# Substitutions in a minibinder against a four-helix bundle copper-binding protein

The target is a four-helix bundle copper-binding protein from Actinomycetota.

Target sequence: MKEECADACLSEENVAELVKCVRTNLDCADICDTTGRVLSRHTGYDANLTRATLEACAAACKACGDACAEHAGMHEHCRVCAEACRRCEEACRELINALG

Starting binder: MREFIERLVENFEEIAEELAEDFPEEAEEFFEELEEIREDPDPDLSTLMDLVRNQAMIAAFIARNQ

In silico complex, binder last:
Amino acid sequence: MKEECADACLSEENVAELVKCVRTNLDCADICDTTGRVLSRHTGYDANLTRATLEACAAACKACGDACAEHAGMHEHCRVCAEACRRCEEACRELINALG
Amino acid sequence: MREFIERLVENFEEIAEELAEDFPEEAEEFFEELEEIREDPDPDLSTLMDLVRNQAMIAAFIARNQ
Repeated sequence: MKEECADACLSEENVAELVKCVRTNLDCADICDTTGRVLSRHTGYDANLTRATLEACAAACKACGDACAEHAGMHEHCRVCAEACRRCEEACRELINALG
Repeated sequence: MREFIERLVENFEEIAEELAEDFPEEAEEFFEELEEIREDPDPDLSTLMDLVRNQAMIAAFIARNQ
């Protein structure tokens, strides 16, 4: 599945874009993992830290969604990644708003 | 708040269903969390935080396995 997207991007002209796309996907994955761990904690809640974490997650999801959409026009699994990132971005922004 | 939560739950279910084709065990865990959230009789900010956590974890999984 993910090799198919990488194979399409391995054309000679797109190697630099592939490196950026992979970096963006990895950054998004790491930031989303961190956000989930922060949101799972019940003691020592810090509203400023939580808000900052959500803002980073929203930004990472926006970047990942845009990157996946640009490369996913040919593959459904890349489109699913773009959709998941866009929905996660929306969820983060809604929680930021709810935090006030 | 309930209307926001219901809309997000529906979005999660759609993505979890697509995930289930390749990763059924992980999808089931996400579905179970969604059911617990849906069964919450008095949803509040904590419920929304749990939902956002679930969405963040599924997005991380999909991005890492792309």

None of these binders has been made or assayed, so all structures and outcomes are computed predictions.

## Step 1: L8→E/L48→I/N65→Q/Q66→R

The starting binder is the first reference. Its L8 (helix 1), L48 (helix 3) and terminal Q66 touch target A91, L95 and C81 respectively; N65 has no steady partner. With these substitutions, predicted binding deteriorates sharply. No reliable complex emerges, though placing a charge beside nonpolar target A91 is one plausible cost.

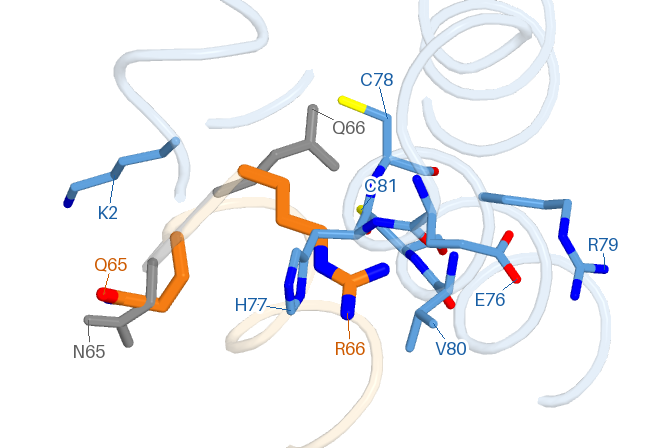
Q66→R/N65→Q overlaid on the reference pose near target H77 and C81, with old side chains gray, new ones orange and target residues blue. Each close-up shows one of several predicted models, with close polar atoms joined by dashes; the text follows the consensus of the predictions, so the two can differ.

## Step 2: L8→Q/N11→D/I15→M/R53→N

Binder L8 meets target A91, N11 meets R87, and I15 covers E83, A84 and R87. On helix 3, R53 lies against target G36, L39 and S40. For this set, the model expects binding to fall steeply. The pose is uncertain, leaving no single substitution to blame.

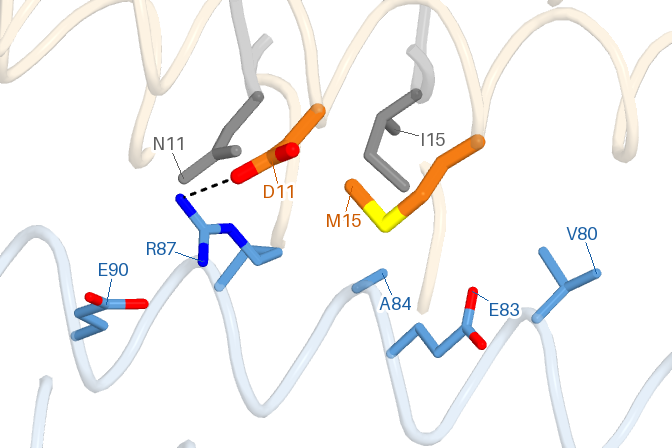
I15→M/N11→D near target E83, A84, R87 and E90.

## Step 3: I15→Q/D22→H/R64→Y/Q66→D

Binder R64, late in helix 3, touches target A29 and forms salt bridges with D30 and D33. I15 and Q66 have their original contacts, and D22 has none that persist. The combination yields a binder predicted to grip far less firmly than the reference. It has no dependable pose; tyrosine's inability to form those salt bridges may contribute.

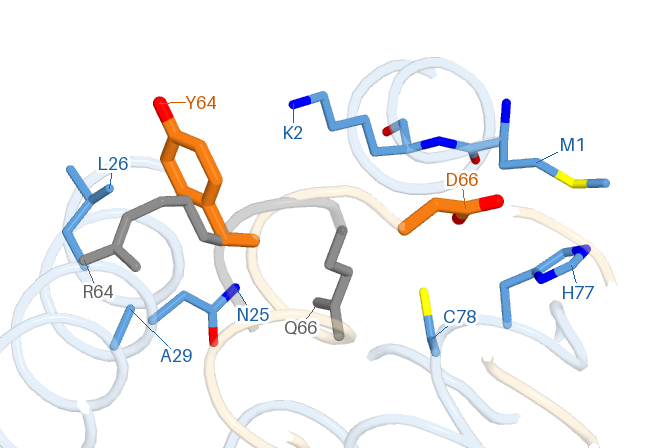
Q66→D/R64→Y overlaid on the reference pose near target N25, A29 and H77.

## Step 4: M57→K/R64→S

Binder M57, on helix 3, grazes target C32, D33 and G36, while R64 pairs with the two aspartates. If both are replaced, binding is expected to drop a long way. The binder again cannot be placed confidently. Two losses now share the removal of R64, suggesting that its charge matters, although neither isolates it.

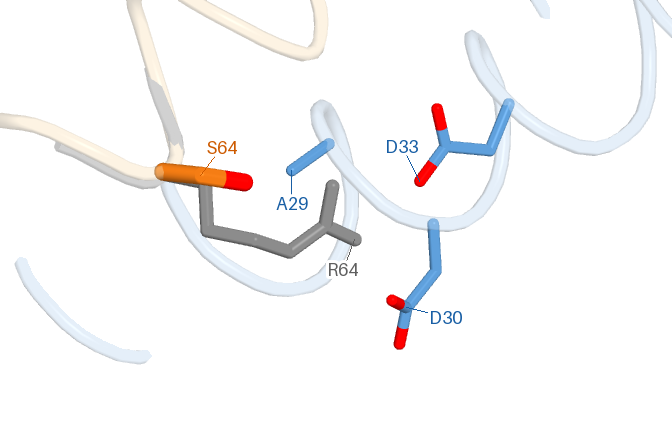
R64→S overlaid on the reference pose beside target A29, D30 and D33.

## Step 5: E10→D/I15→V/S46→D/Q66→N

Binder I15 contacts target E83, A84 and R87, and Q66 contacts C81; E10 and S46 lack steady partners. Introduced together, these substitutions improve predicted binding, and the variant becomes the reference.

Binder N66 keeps C81 and hydrogen-bonds to target N25 and H77, while V15 retains A84 and R87. Neither new aspartate engages. Nearby, binder A60, I62 and A63 gain target D33, A84 and A29 respectively. The shorter amide may seat the end of helix 3 better, but the credit belongs to the whole set.

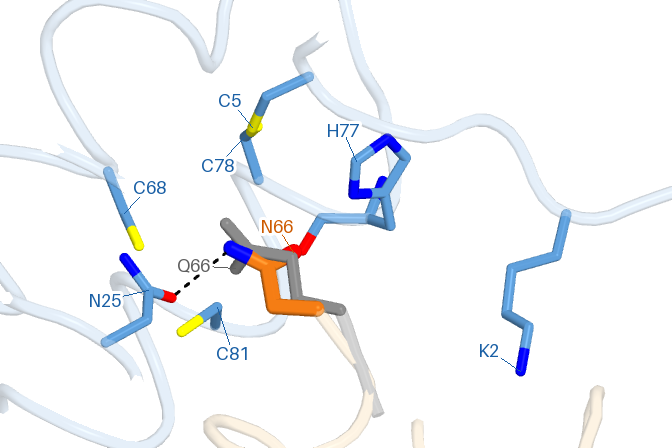
Q66→N among target N25, H77 and C81.

## Step 6: E18→D/E35→R

Binder E18, on helix 1, bridges to target R79 and touches V80; E35, on helix 2, has no lasting contact. This variant's affinity probably rises above the reference in the model, so both substitutions carry forward. D18 keeps both partners but approaches like-charged target E83, R35 stays unengaged, and binder M49 loses target Y45. These contacts do not explain the gain.

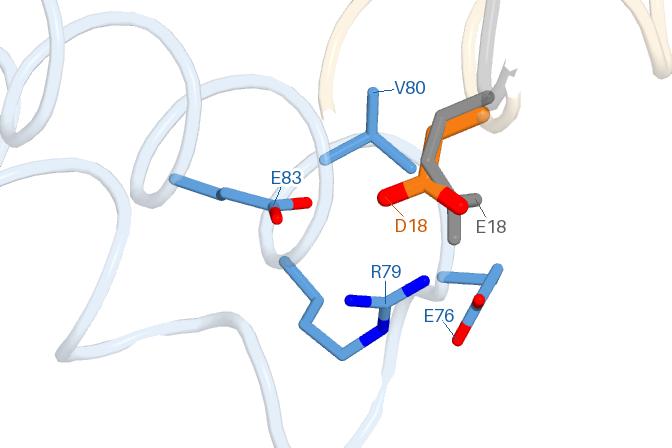
E18→D beside target R79, V80 and E83.

## Step 7: D18→Y/L45→E/A60→F/R64→Q

Binder D18 and R64 pair with target R79 and D30. On helix 3, L45 touches target L99, and A60 nestles against A29, C32 and D33. Relative to the reference, predicted binding deteriorates greatly, with no trustworthy pose. Possible causes include two lost salt bridges, a charge facing leucine and a ring crowding alanine's space.

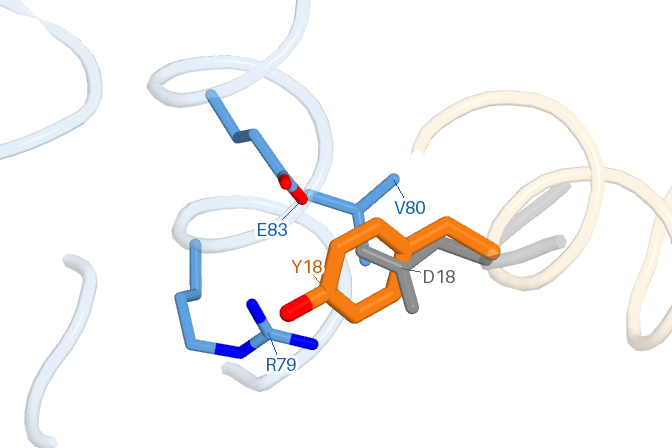
D18→Y overlaid on the reference pose near target R79, V80 and E83.

## Step 8: N11→E/Q55→H

Binder N11 rests against target R87 and hydrogen-bonds to E90. Q55, midway along helix 3, touches target R87, C88 and A91. For this pair, the model expects a steep fall in binding and finds no convincing arrangement. Glutamate lacks asparagine's hydrogen-bond donor and could repel target E90.

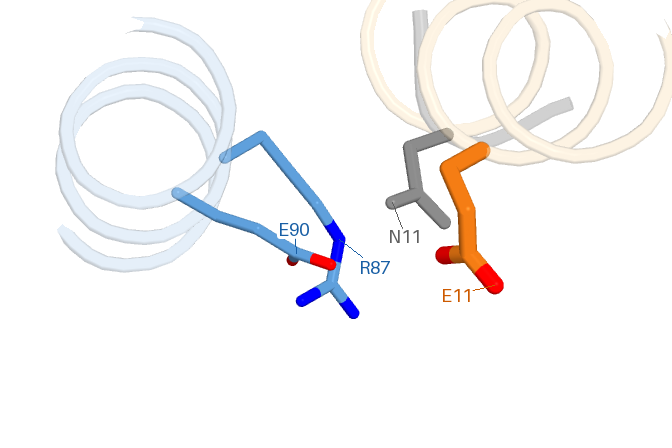
N11→E overlaid on the reference pose beside target R87 and E90.

## Step 9: L8→I/N11→D

Binder L8 lies against target A91 and E94, and N11 against R87 and E90. Replacing them yields a binder expected to grip less firmly. D11 gains a salt bridge to target R87 but loses the E90 hydrogen bond. I8 moves to R87, binder F4 picks up target E90 and A91, and V15 loses its contacts. Helix 1 appears to shift, at a cost the new bridge does not repay.

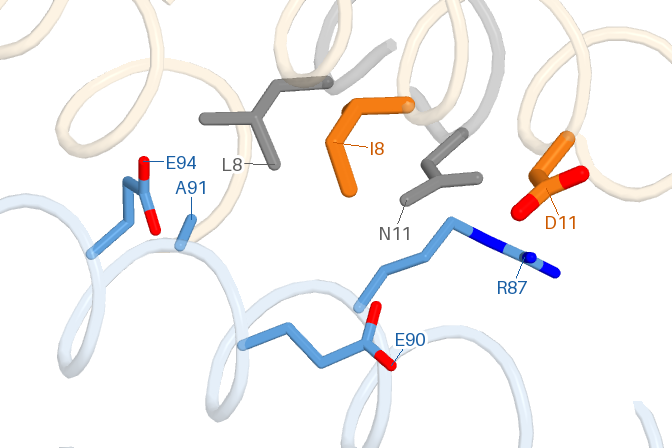
N11→D/L8→I near target R87, E90, A91 and E94.

## Step 10: E14→H/N66→Y

Binder E14, on helix 1, sits near like-charged target E83. N66 hydrogen-bonds to target N25 and H77 and touches C81. If this pair is applied, predicted binding goes down sharply. H14 gains a hydrogen bond to E83, but Y66 rests on target H77 and V80 without either former bond. Binder N11 also loses its bond to target E90. These losses probably outweigh the relieved repulsion.

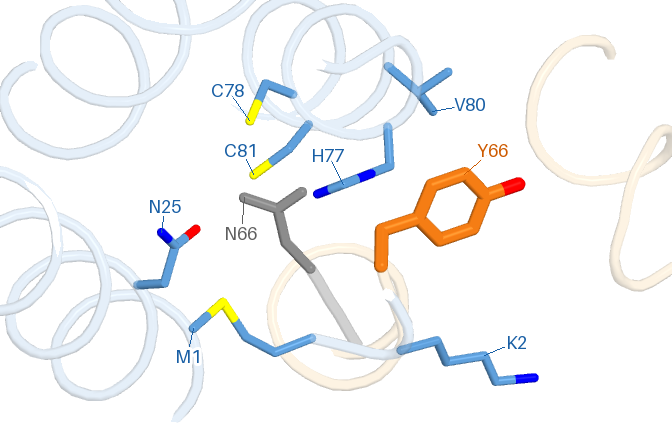
N66→Y near target N25, H77, V80 and C81.

## Step 11: F4→L/R53→G

Binder F4, early in helix 1, touches target E94; R53 spans target G36, L39 and S40. Together, the substitutions improve modelled binding, giving a new reference. L4 keeps E94, and G53 only brushes G36 and L39. Binder M49 regains target Y45, and M57 settles against G36. Removing bulk may let helix 3 sit closer, though L4 could also contribute.

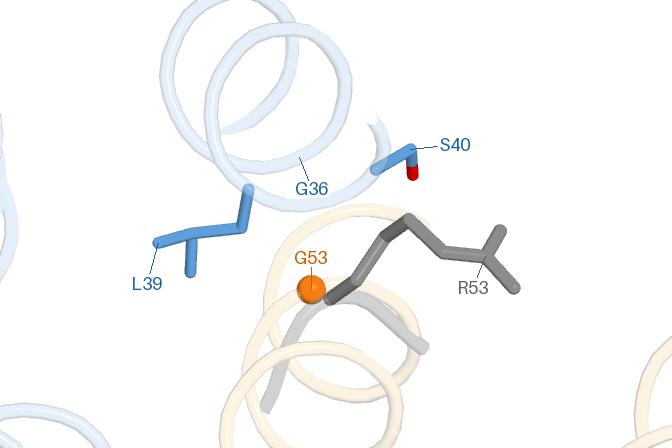
R53→G opposite target G36, L39 and S40.

## Step 12: N11→E/Q55→H

The pair from step 8 returns in the updated reference, where binder N11 still bonds to target E90 and Q55 touches R87, C88 and A91. The variant's predicted affinity sinks far below the reference. The pose is again unresolved, so the intervening changes do not rescue it.

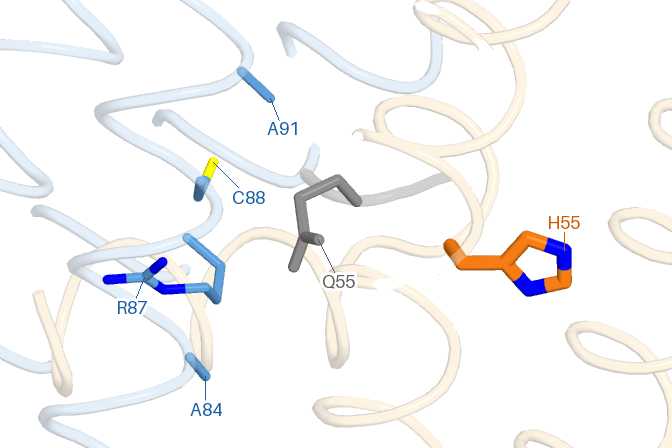
Q55→H overlaid on the reference pose near target R87, C88 and A91.

## Step 13: E26→K/Q55→H

Binder E26, on helix 2, has no steady partner, while Q55 meets target R87, C88 and A91. Predicted binding persists about unchanged, and the reference stays. K26 remains unengaged, and H55 keeps R87 and A91. Histidine's tolerance here points to N11→E as the likely liability in steps 8 and 12.

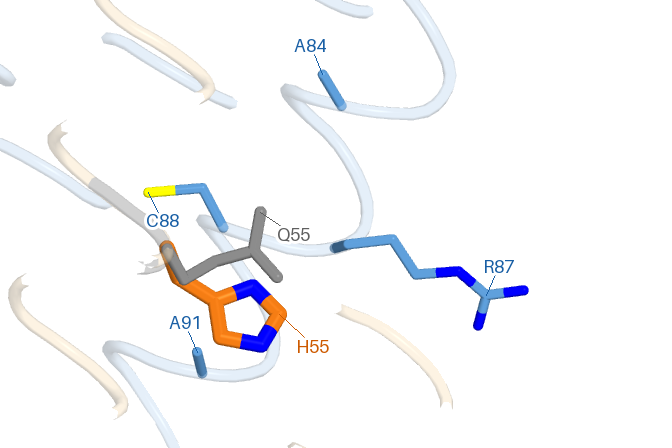
Q55→H beside target A84, R87, C88 and A91.

## Step 14: L8→I/N66→L

Binder L8 contacts target A91 and E94, while N66 bonds to target N25 and H77. For these substitutions, the model expects binding to fall substantially. I8 scarcely reaches its partners, and binder R7 and N11 both lose target E90. L66 touches target H77 and V80, but its side chain cannot hydrogen-bond. Both ends of the interface seem to loosen.

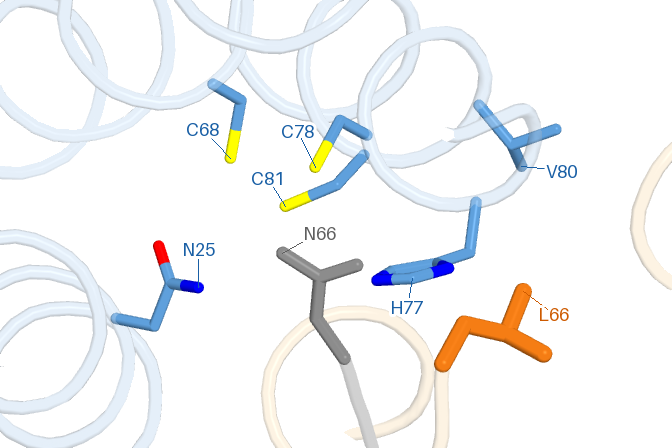
N66→L near target N25, H77, V80 and C81.

## Step 15: L48→Y/A56→S

On helix 3, binder L48 touches target L95, and A56 touches C32 and T35. The pair yields a binder predicted to grip much less firmly. Both keep those partners, and Y48 adds a hydrogen bond to the L95 backbone. However, binder L4, R7 and L8 lose target E94, E90 and A91 respectively, while other helix 1 contacts form. The larger ring may displace that helix, or serine may suit its snug site poorly.

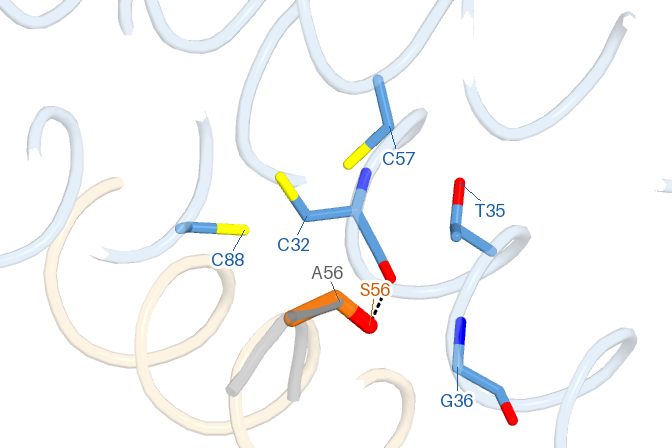
A56→S near target C32, T35 and G36.

## Step 16: E14→M/Q55→F

Binder E14 lies near target E83, and Q55 against R87, C88 and A91. If both are replaced, binding is expected to stay roughly flat, so the reference is kept. M14 sheds the repulsion without finding a partner, and F55 trades target A91 for A84. Binder F12 gains target R87 and A91, but R7 loses its E90 bridge and helix 3 loses some packing. Gains and losses apparently cancel.

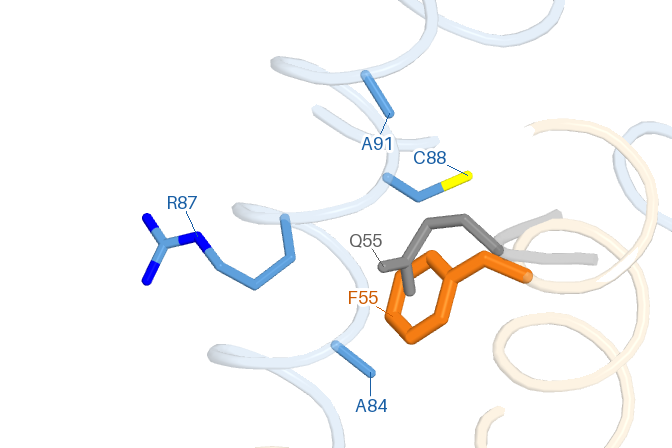
Q55→F among target A84, R87, C88 and A91.

## The resulting design

The best design comes from step 11 and carries F4→L/E10→D/I15→V/E18→D/E35→R/S46→D/R53→G/Q66→N. It is predicted to bind far better than the start, with a confidently modelled interface.

Final binder: MRELIERLVDNFEEVAEDLAEDFPEEAEEFFEELREIREDPDPDLDTLMDLVGNQAMIAAFIARNN

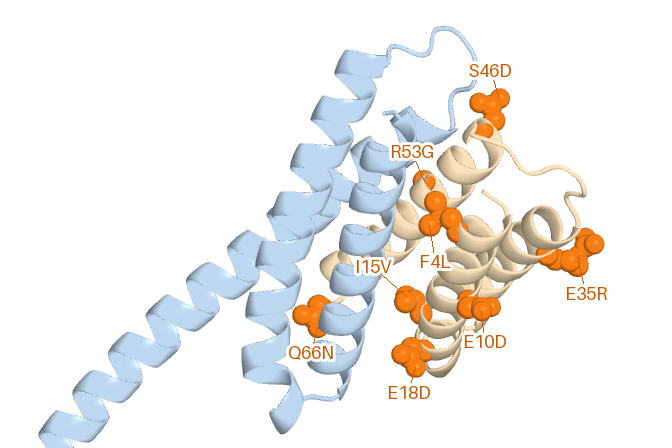
The final complex, with the target pale blue, the binder pale orange and side chains that differ from the start as orange spheres.

## What this target wants

The predictions favor a closely fitting, largely nonpolar helix 3. Binder L45, L48, M49 and V52 cover the patch around target L95 and L99, while small A56, A59 and A60 lie against C32 and C88. Glycine suits position 53, opposite target G36, and position 55 accommodates glutamine, histidine or phenylalanine. At the far end, the model prefers R64 paired with target D30 and N66 bonded to N25 and H77.

On helix 1, it favors L8 against target A91, a compact V15 near A84, R7 bridging to E90 and E94, neutral N11 bonded to E90, and an acid at position 18 facing R79.

The changes to avoid are acids at binder position 11, replacements for L8 or R64, larger or charged residues at 66, and probably rings at 48 or 60. Because every step combines substitutions, these preferences remain inferences.